# Nanobody substitutions against an Oscillospiraceae transcriptional regulator

A surface that mixes charged side chains with hydrophobic ones sets a binder a chemical problem: it must cover the greasy parts without stranding polar groups away from water. The mostly helical site on this target, a predicted transcriptional regulator from Oscillospiraceae, was such a surface.

Target sequence, possibly a single domain: MAFYKRIKDLREDSDKTQKEIADYLGTCYQYYAVYEKGKSEISFERAIMLADYYNVSLDYIAERTDNKMGMCPALSKEQSEFLNTYSRLSERDKRLISSLMNEMEQQK

Starting nanobody (VHH): QVQLVESGGGLVQAEGSLRLSCLVSGDVYRIYLMGWYRQAPGKQREFVARILFTDSTEYADSVRGRFTISKDNSKKTLYLQMGSLQPEDTAVYYCRLFTRDSYWGQGTQVTVSS

This is the structural model for those sequences.
């Protein structure tokens, strides 16, 4: 039986009660409490709902990664700098850069 | 804002059928779980049926086999097909959307006469 111990940490870090999370999931407090204790396995559908609730990946909940956003490769320094510069551009300049990138990708 | 609007309630004779609808209006990012609840006079609101985004369904024991929950994602509409209605099914029926903020409709009256 799978035990997803991170769901307890996620709830406590969000300052939510077990009752509040159970209500969101459409289940009762008693059923939810046993999920956090590892005495019953949460359904995949409800794990998806929790991932969305806490804004984390299913991979994080399943302990396949320590990255809350999932198995995505870490950005290189170059990639990070590009995104930082891009985020500071005006909306006009963002559209201009995007159009140029699309045009260049379509050409050899 | 998200709003839920129920329709389809009314007066029906015992052993009759009704179909309730619940329209979800507003900008909703994702709909994972919706359900029907009911409240008879002098009683607490009780669970009737739930449907997940995967079409998996759950029913209260009192309605299993008689009621069918379904949805139409393109119309953003939740349905409850009620068959073999009995006077004990008389209640205000509420649609619920399970999100972080949890939304309820205003309710629609179902009255089953014997």
């Amino acid at each position: 039986m799978a035990f997803y111990k991170r769901i307890k940490d996620l709830r406590e870090d969000s300052d939510k009660t077990q009752k509040e999370i159970a209500d969101y999931l459409g289940t009762c407090y008693q059923y939810y409490a046993v999920y956090e204790k590892g005495k019953s396995e949460i359904s995949f559908e409800r794990a998806i709902m929790l991932a969305d609730y806490y804004n984390v990946s299913l991979d994080y909940i399943a302990e396949r990664t320590d990255n809350k956003m999932g198995m995505c490769p870490a950005l290189s320094k170059e990639q990070s700098e590009f995104l930082n510069t891009y985020s500071r551009l005006s909306e006009r300049d963002k559209r201009l850069i995007s159009s140029l990138m699309n045009e260049m990708e379509q050409q050899k | 804002q998200v709003q839920l609007v129920e329709s389809g309630g009314g007066l029906v004779q015992a052993e009759g059928s009704l179909r309730l609808s619940c329209l979800v209006s507003g900008d909703v990012y994702r709909i994972y779980l919706m359900g029907w609840y009911r409240q008879a006079p002098g009683k607490q609101r009780e669970f009737v049926a739930r449907i997940l985004f995967t079409d998996s369904t759950e029913y209260a024991d009192s309605v299993r086999g008689r009621f069918t929950i379904s949805k139409d994602n393109s119309k953003k509409t939740l349905y409850l097909q009620m068959g073999s209605l009995q006077p004990e099914d008389t209640a205000v029926y509420y649609c619920r959307l399970f999100t972080r903020d949890s939304y309820w409709g205003q309710g629609t009256q179902v009255t089953v006469s014997s």

All structures and effects on binding described here were computed, and none was measured. Residues are numbered sequentially along each chain, without an antibody scheme. A script chose the substitutions, all in the binder, and each variant was compared with the template, the best design up to then.

## V28I, D101E and S102D

The binder's Val28 in CDR1 and Asp101 and Ser102 in CDR3 had no consistent contact with the target. With all three replaced, the modelled interface deteriorated sharply. The variant could not be placed reliably, and the contacts did not explain why.

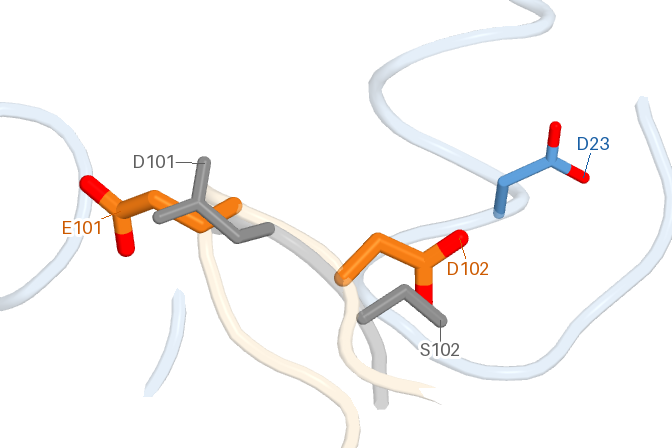
S102D and D101E near target Asp23, with old side chains in gray, new ones in orange and target residues in blue. Dashes in these pictures mark polar contacts in a single prediction; the text goes by what most predictions agree on, which may be fewer bonds.

## T54S

The binder's Thr54, in CDR2, lay against target Glu45 and hydrogen-bonded to it. Serine brought a large deterioration in the modelled interface, leaving no dependable pose. It keeps the hydroxyl, so threonine's methyl may have supplied packing or rigidity that this template needed.

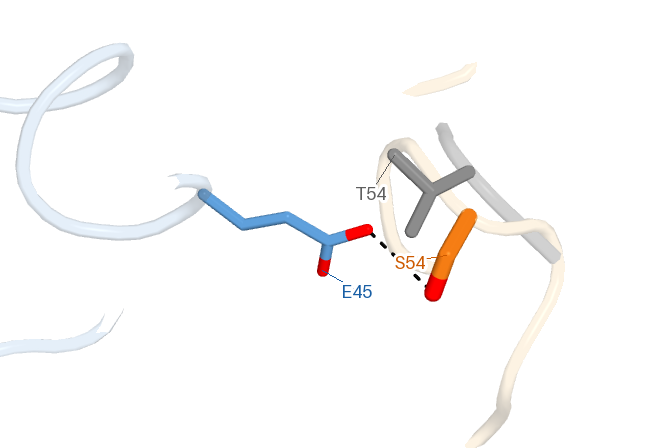
T54S beside target Glu45.

## Y29E, Y32L and F98R

In the binder's CDR1, Tyr29 grazed target Asp52, while Tyr32 covered target Ile48, Met49 and Asp52. Its CDR3 residue Phe98 rested on target Gly26. The modelled interface deteriorated badly, and the pose became uncertain. Three rings were lost and two charges added together, so no single cause could be identified.

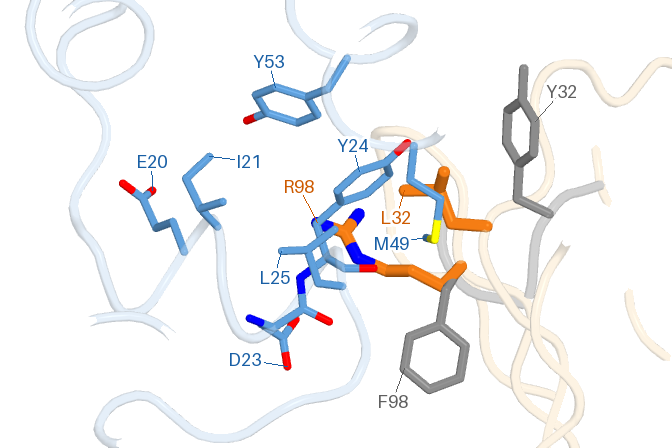
F98R and Y32L laid onto the earlier pose, near target Asp23, Tyr24, Met49 and Tyr53.

## F53Y

The binder's Phe53, in CDR2, leaned on target Glu45 and Ile48. Tyrosine made the modelled interface deteriorate, and no trustworthy placement emerged. Its added hydroxyl may have lacked room or a hydrogen-bond partner.

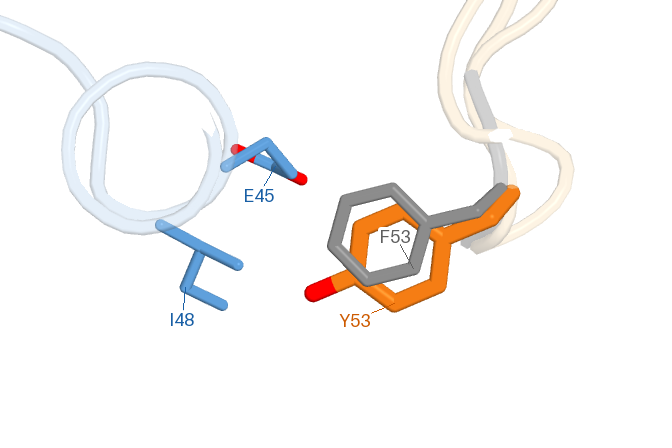
F53Y laid onto the earlier pose, with target Glu45 and Ile48.

## R100L

The binder's Arg100, in CDR3, lay along target Tyr53 and hydrogen-bonded to its backbone. A steep deterioration of the modelled interface followed, with the pose unresolved. Leucine's side chain cannot donate a hydrogen bond, which this particular template may have relied on.

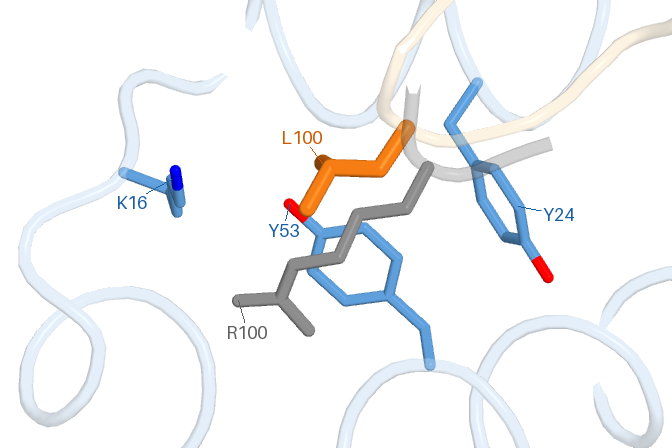
R100L laid onto the earlier pose, with target Lys16, Tyr24 and Tyr53.

## F53I

Isoleucine replaced the binder ring that touched target Glu45 and Ile48. The modelled interface deteriorated severely, and the binder found no convincing position. Taken with F53Y, this suggested a preference for a ring that was both flat and nonpolar.

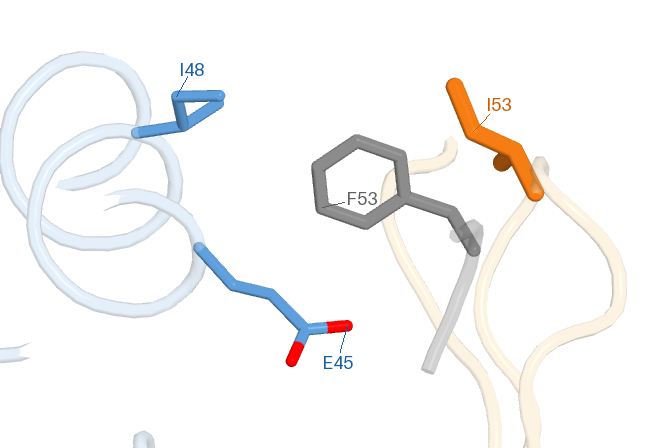
F53I beside target Glu45 and Ile48.

## Y29I, L52I and R100Y

The binder's Tyr29 skimmed target Asp52, its CDR2 residue Leu52 touched target Glu45, and its Arg100 engaged target Tyr53. Replacing them caused the modelled interface to deteriorate greatly. Without a reliable pose, the effects of the three substitutions could not be separated.

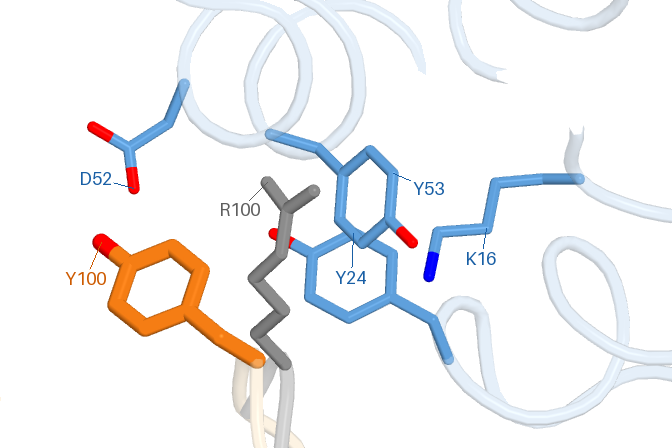
R100Y laid onto the earlier pose, with target Lys16, Tyr24, Asp52 and Tyr53.

## Y29P

Here only the binder's Tyr29, with its glancing contact to target Asp52, was changed. The modelled interface improved, and this variant became the template. Pro29 made no lasting target contact, so the benefit was probably indirect. Proline restricts the backbone and may have steadied CDR1.

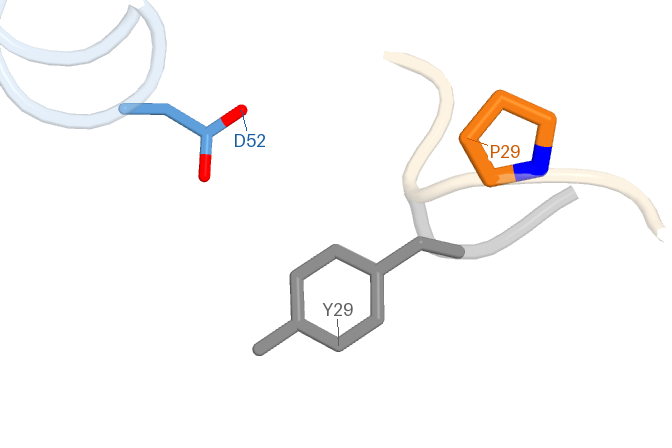
Y29P near target Asp52.

## T54N

Asparagine replaced the binder's Thr54, the hydrogen-bond partner of target Glu45. The modelled interface suffered a large deterioration, and placement was unreliable. An amide can also donate hydrogen bonds, but its reach and geometry may have suited this spot less well than a hydroxyl's.

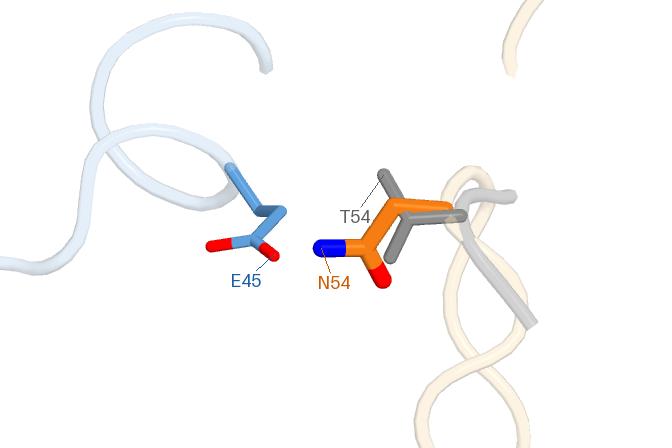
T54N laid onto the earlier pose, with target Glu45.

## F98N

The binder's Phe98 had rested against target Gly26. Asparagine improved the modelled interface and was carried forward alongside Pro29. Asn98 hydrogen-bonded to the backbone of target Asp23 and Tyr24, suggesting that this exposed main chain suited a small polar partner better than a ring. Elsewhere, binder Tyr32 gained a hydrogen bond to target Asp52 and lost contact with Ile48.

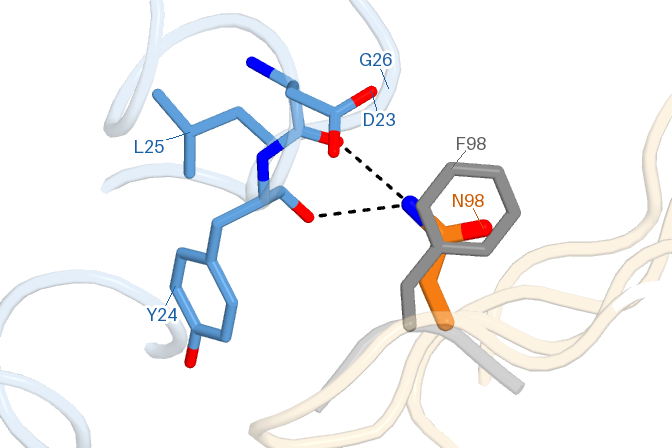
F98N with target Asp23, Tyr24, Leu25 and Gly26.

## R100L with Pro29 and Asn98 in place

The binder's Arg100 still touched target Tyr53 and bonded to its backbone. This time leucine left the modelled interface essentially unchanged, and the template kept arginine. Leu100 nestled against target Tyr24 and Tyr53. Hydrophobic contact may have offset the lost bond now that the binder was better supported elsewhere.

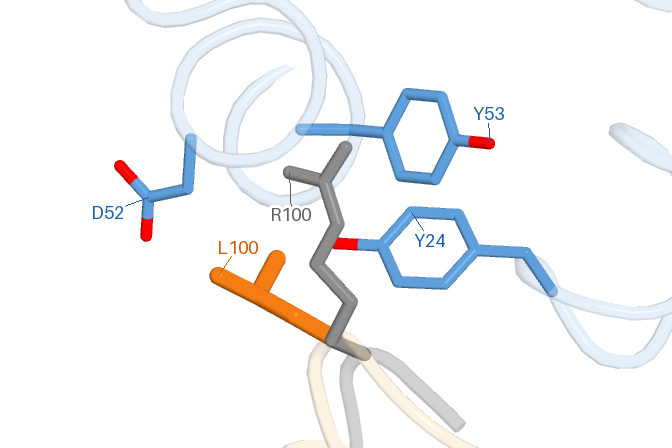
R100L with target Tyr24, Asp52 and Tyr53.

## L33Y, R96K and R100M

The binder's Leu33, in CDR1, touched target Met49. In CDR3, its Arg96 held target Asp23 through a salt bridge and a backbone hydrogen bond, and its Arg100 engaged target Tyr53. Together the substitutions made the modelled interface deteriorate.

Tyr33 bonded to the backbone of target Asp23 and Gly26 and touched Leu25, Gly26 and Met49. Met100 lay against target Tyr24, Asp52 and Tyr53, and binder Phe53 reached Met49. However, Lys96 only brushed target Asp23, and binder Asn98 lost its bond to that residue. These losses may have outweighed the new contacts, though no substitution was isolated.

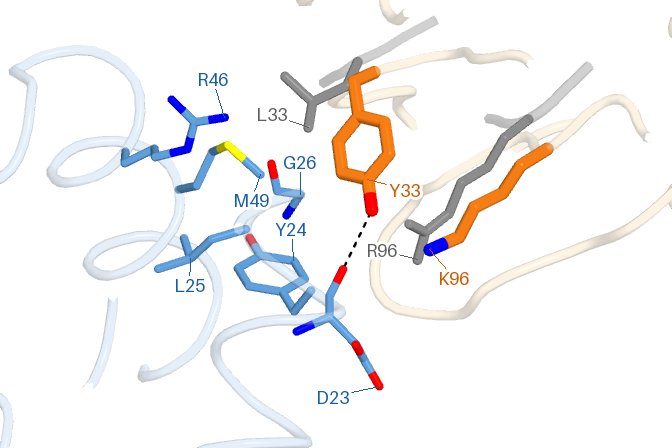
L33Y and R96K near target Asp23, Leu25, Gly26 and Met49.

## T54F

A ring replaced the binder's Thr54 and its hydroxyl beside target Glu45. The modelled interface deteriorated markedly. Phe54 touched target Phe44, Glu45 and Ile48 and made a backbone hydrogen bond with Glu45. Binder Ser56 also bonded to Glu45, and binder Phe53 gained the Met49 contact while Leu33 lost it. The bulk probably shifted the binder unfavorably, despite the added contacts.

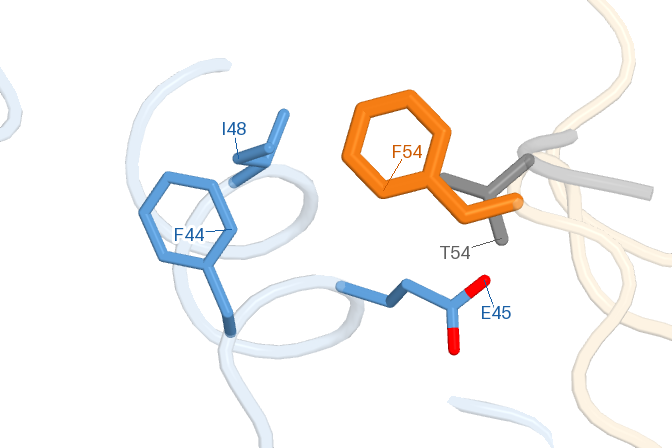
T54F with target Phe44, Glu45 and Ile48.

## Y32L

The binder's Tyr32 now touched target Met49 and Asp52 and hydrogen-bonded to the latter. With leucine, the modelled interface deteriorated. Leu32 contacted target Ile48, Met49 and Asp52, but in this template the added packing apparently did not repay the lost hydrogen bond.

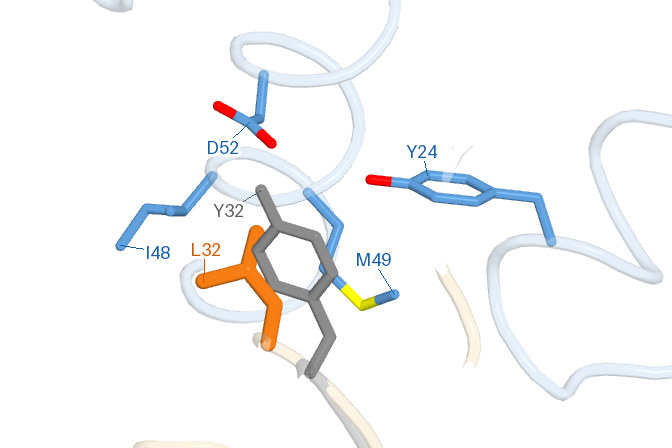
Y32L with target Tyr24, Ile48, Met49 and Asp52.

## Y32L, L52F and T54S

The binder's Tyr32 engaged target Met49 and Asp52, while its Leu52 and Thr54 touched target Glu45, the threonine through a hydrogen bond as well. The modelled interface improved, and all three substitutions entered the template.

Leu32 again covered target Ile48, Met49 and Asp52, and Ser54 kept the bond to Glu45. Phe52 extended across target Glu45, Arg46 and Met49. That broader contact may have compensated for the smaller side chains, each unfavorable when tried alone, but L52F was never tested by itself.

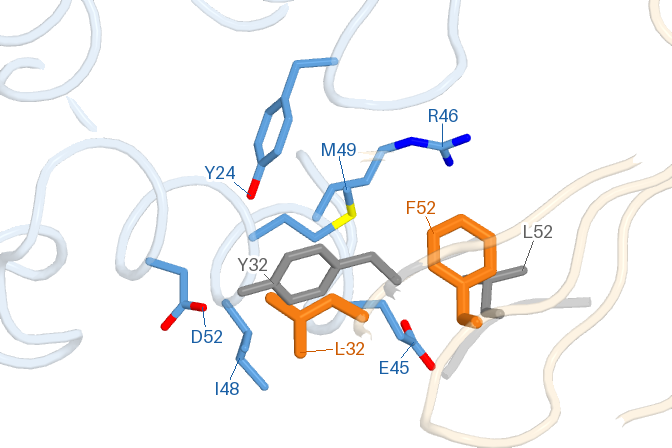
Y32L and L52F near target Glu45, Arg46, Ile48, Met49 and Asp52.

## R100D

Aspartate replaced the binder's Arg100, which had kept its contact and backbone bond with target Tyr53. The modelled interface deteriorated heavily. Asp100 scarcely reached target Tyr24 and Tyr53. A short, negative side chain probably offered neither arginine's hydrogen-bond donors nor leucine's hydrophobic surface.

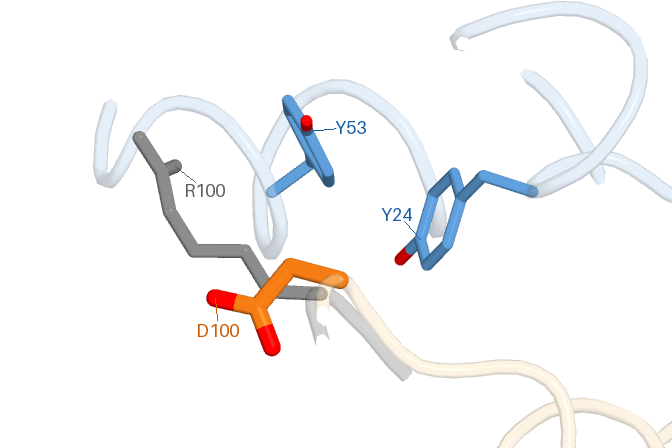
R100D with target Tyr24 and Tyr53.

## What the predictions favor at this site

The best design carried Y29P, Y32L, L52F, T54S and F98N. Its modelled interface was greatly improved over the start, though predicted with only moderate confidence.

Final nanobody: QVQLVESGGGLVQAEGSLRLSCLVSGDVPRILLMGWYRQAPGKQREFVARIFFSDSTEYADSVRGRFTISKDNSKKTLYLQMGSLQPEDTAVYYCRLNTRDSYWGQGTQVTVSS

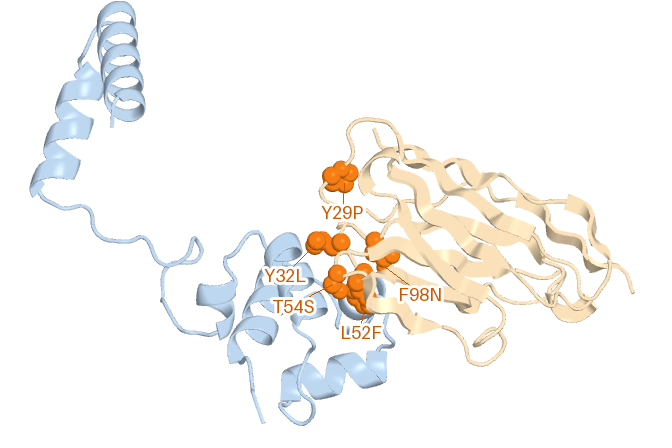
The final complex, with the target in pale blue, the binder in pale orange and side chains that differ from the start as orange spheres.

The predictions favored a hydrophobic center, with binder Leu32, Leu33, Phe52 and Phe53 covering target Ile48, Met49 and the neighboring Glu45 and Arg46. Around it, they favored a small hydroxyl at binder position 54 for target Glu45, and Arg96 and Asn98 for target Asp23 and the Asp23–Tyr24 backbone. Position 100 suited arginine against target Tyr53, with leucine tolerated in a later template. Proline at 29 helped without steady contact.

The final model also paired binder Arg30 with target Asp52, binder Glu58 with target Arg46, and binder Arg50 with the target's Gly26 backbone, although Arg50 sat near the like charge of Arg46. None of these three positions was varied.

The predictions disfavored tyrosine or isoleucine at binder position 53, asparagine or phenylalanine at 54, and aspartate at 100. Leu32 and Ser54 were favored only together with Phe52, so the three are best kept as a set.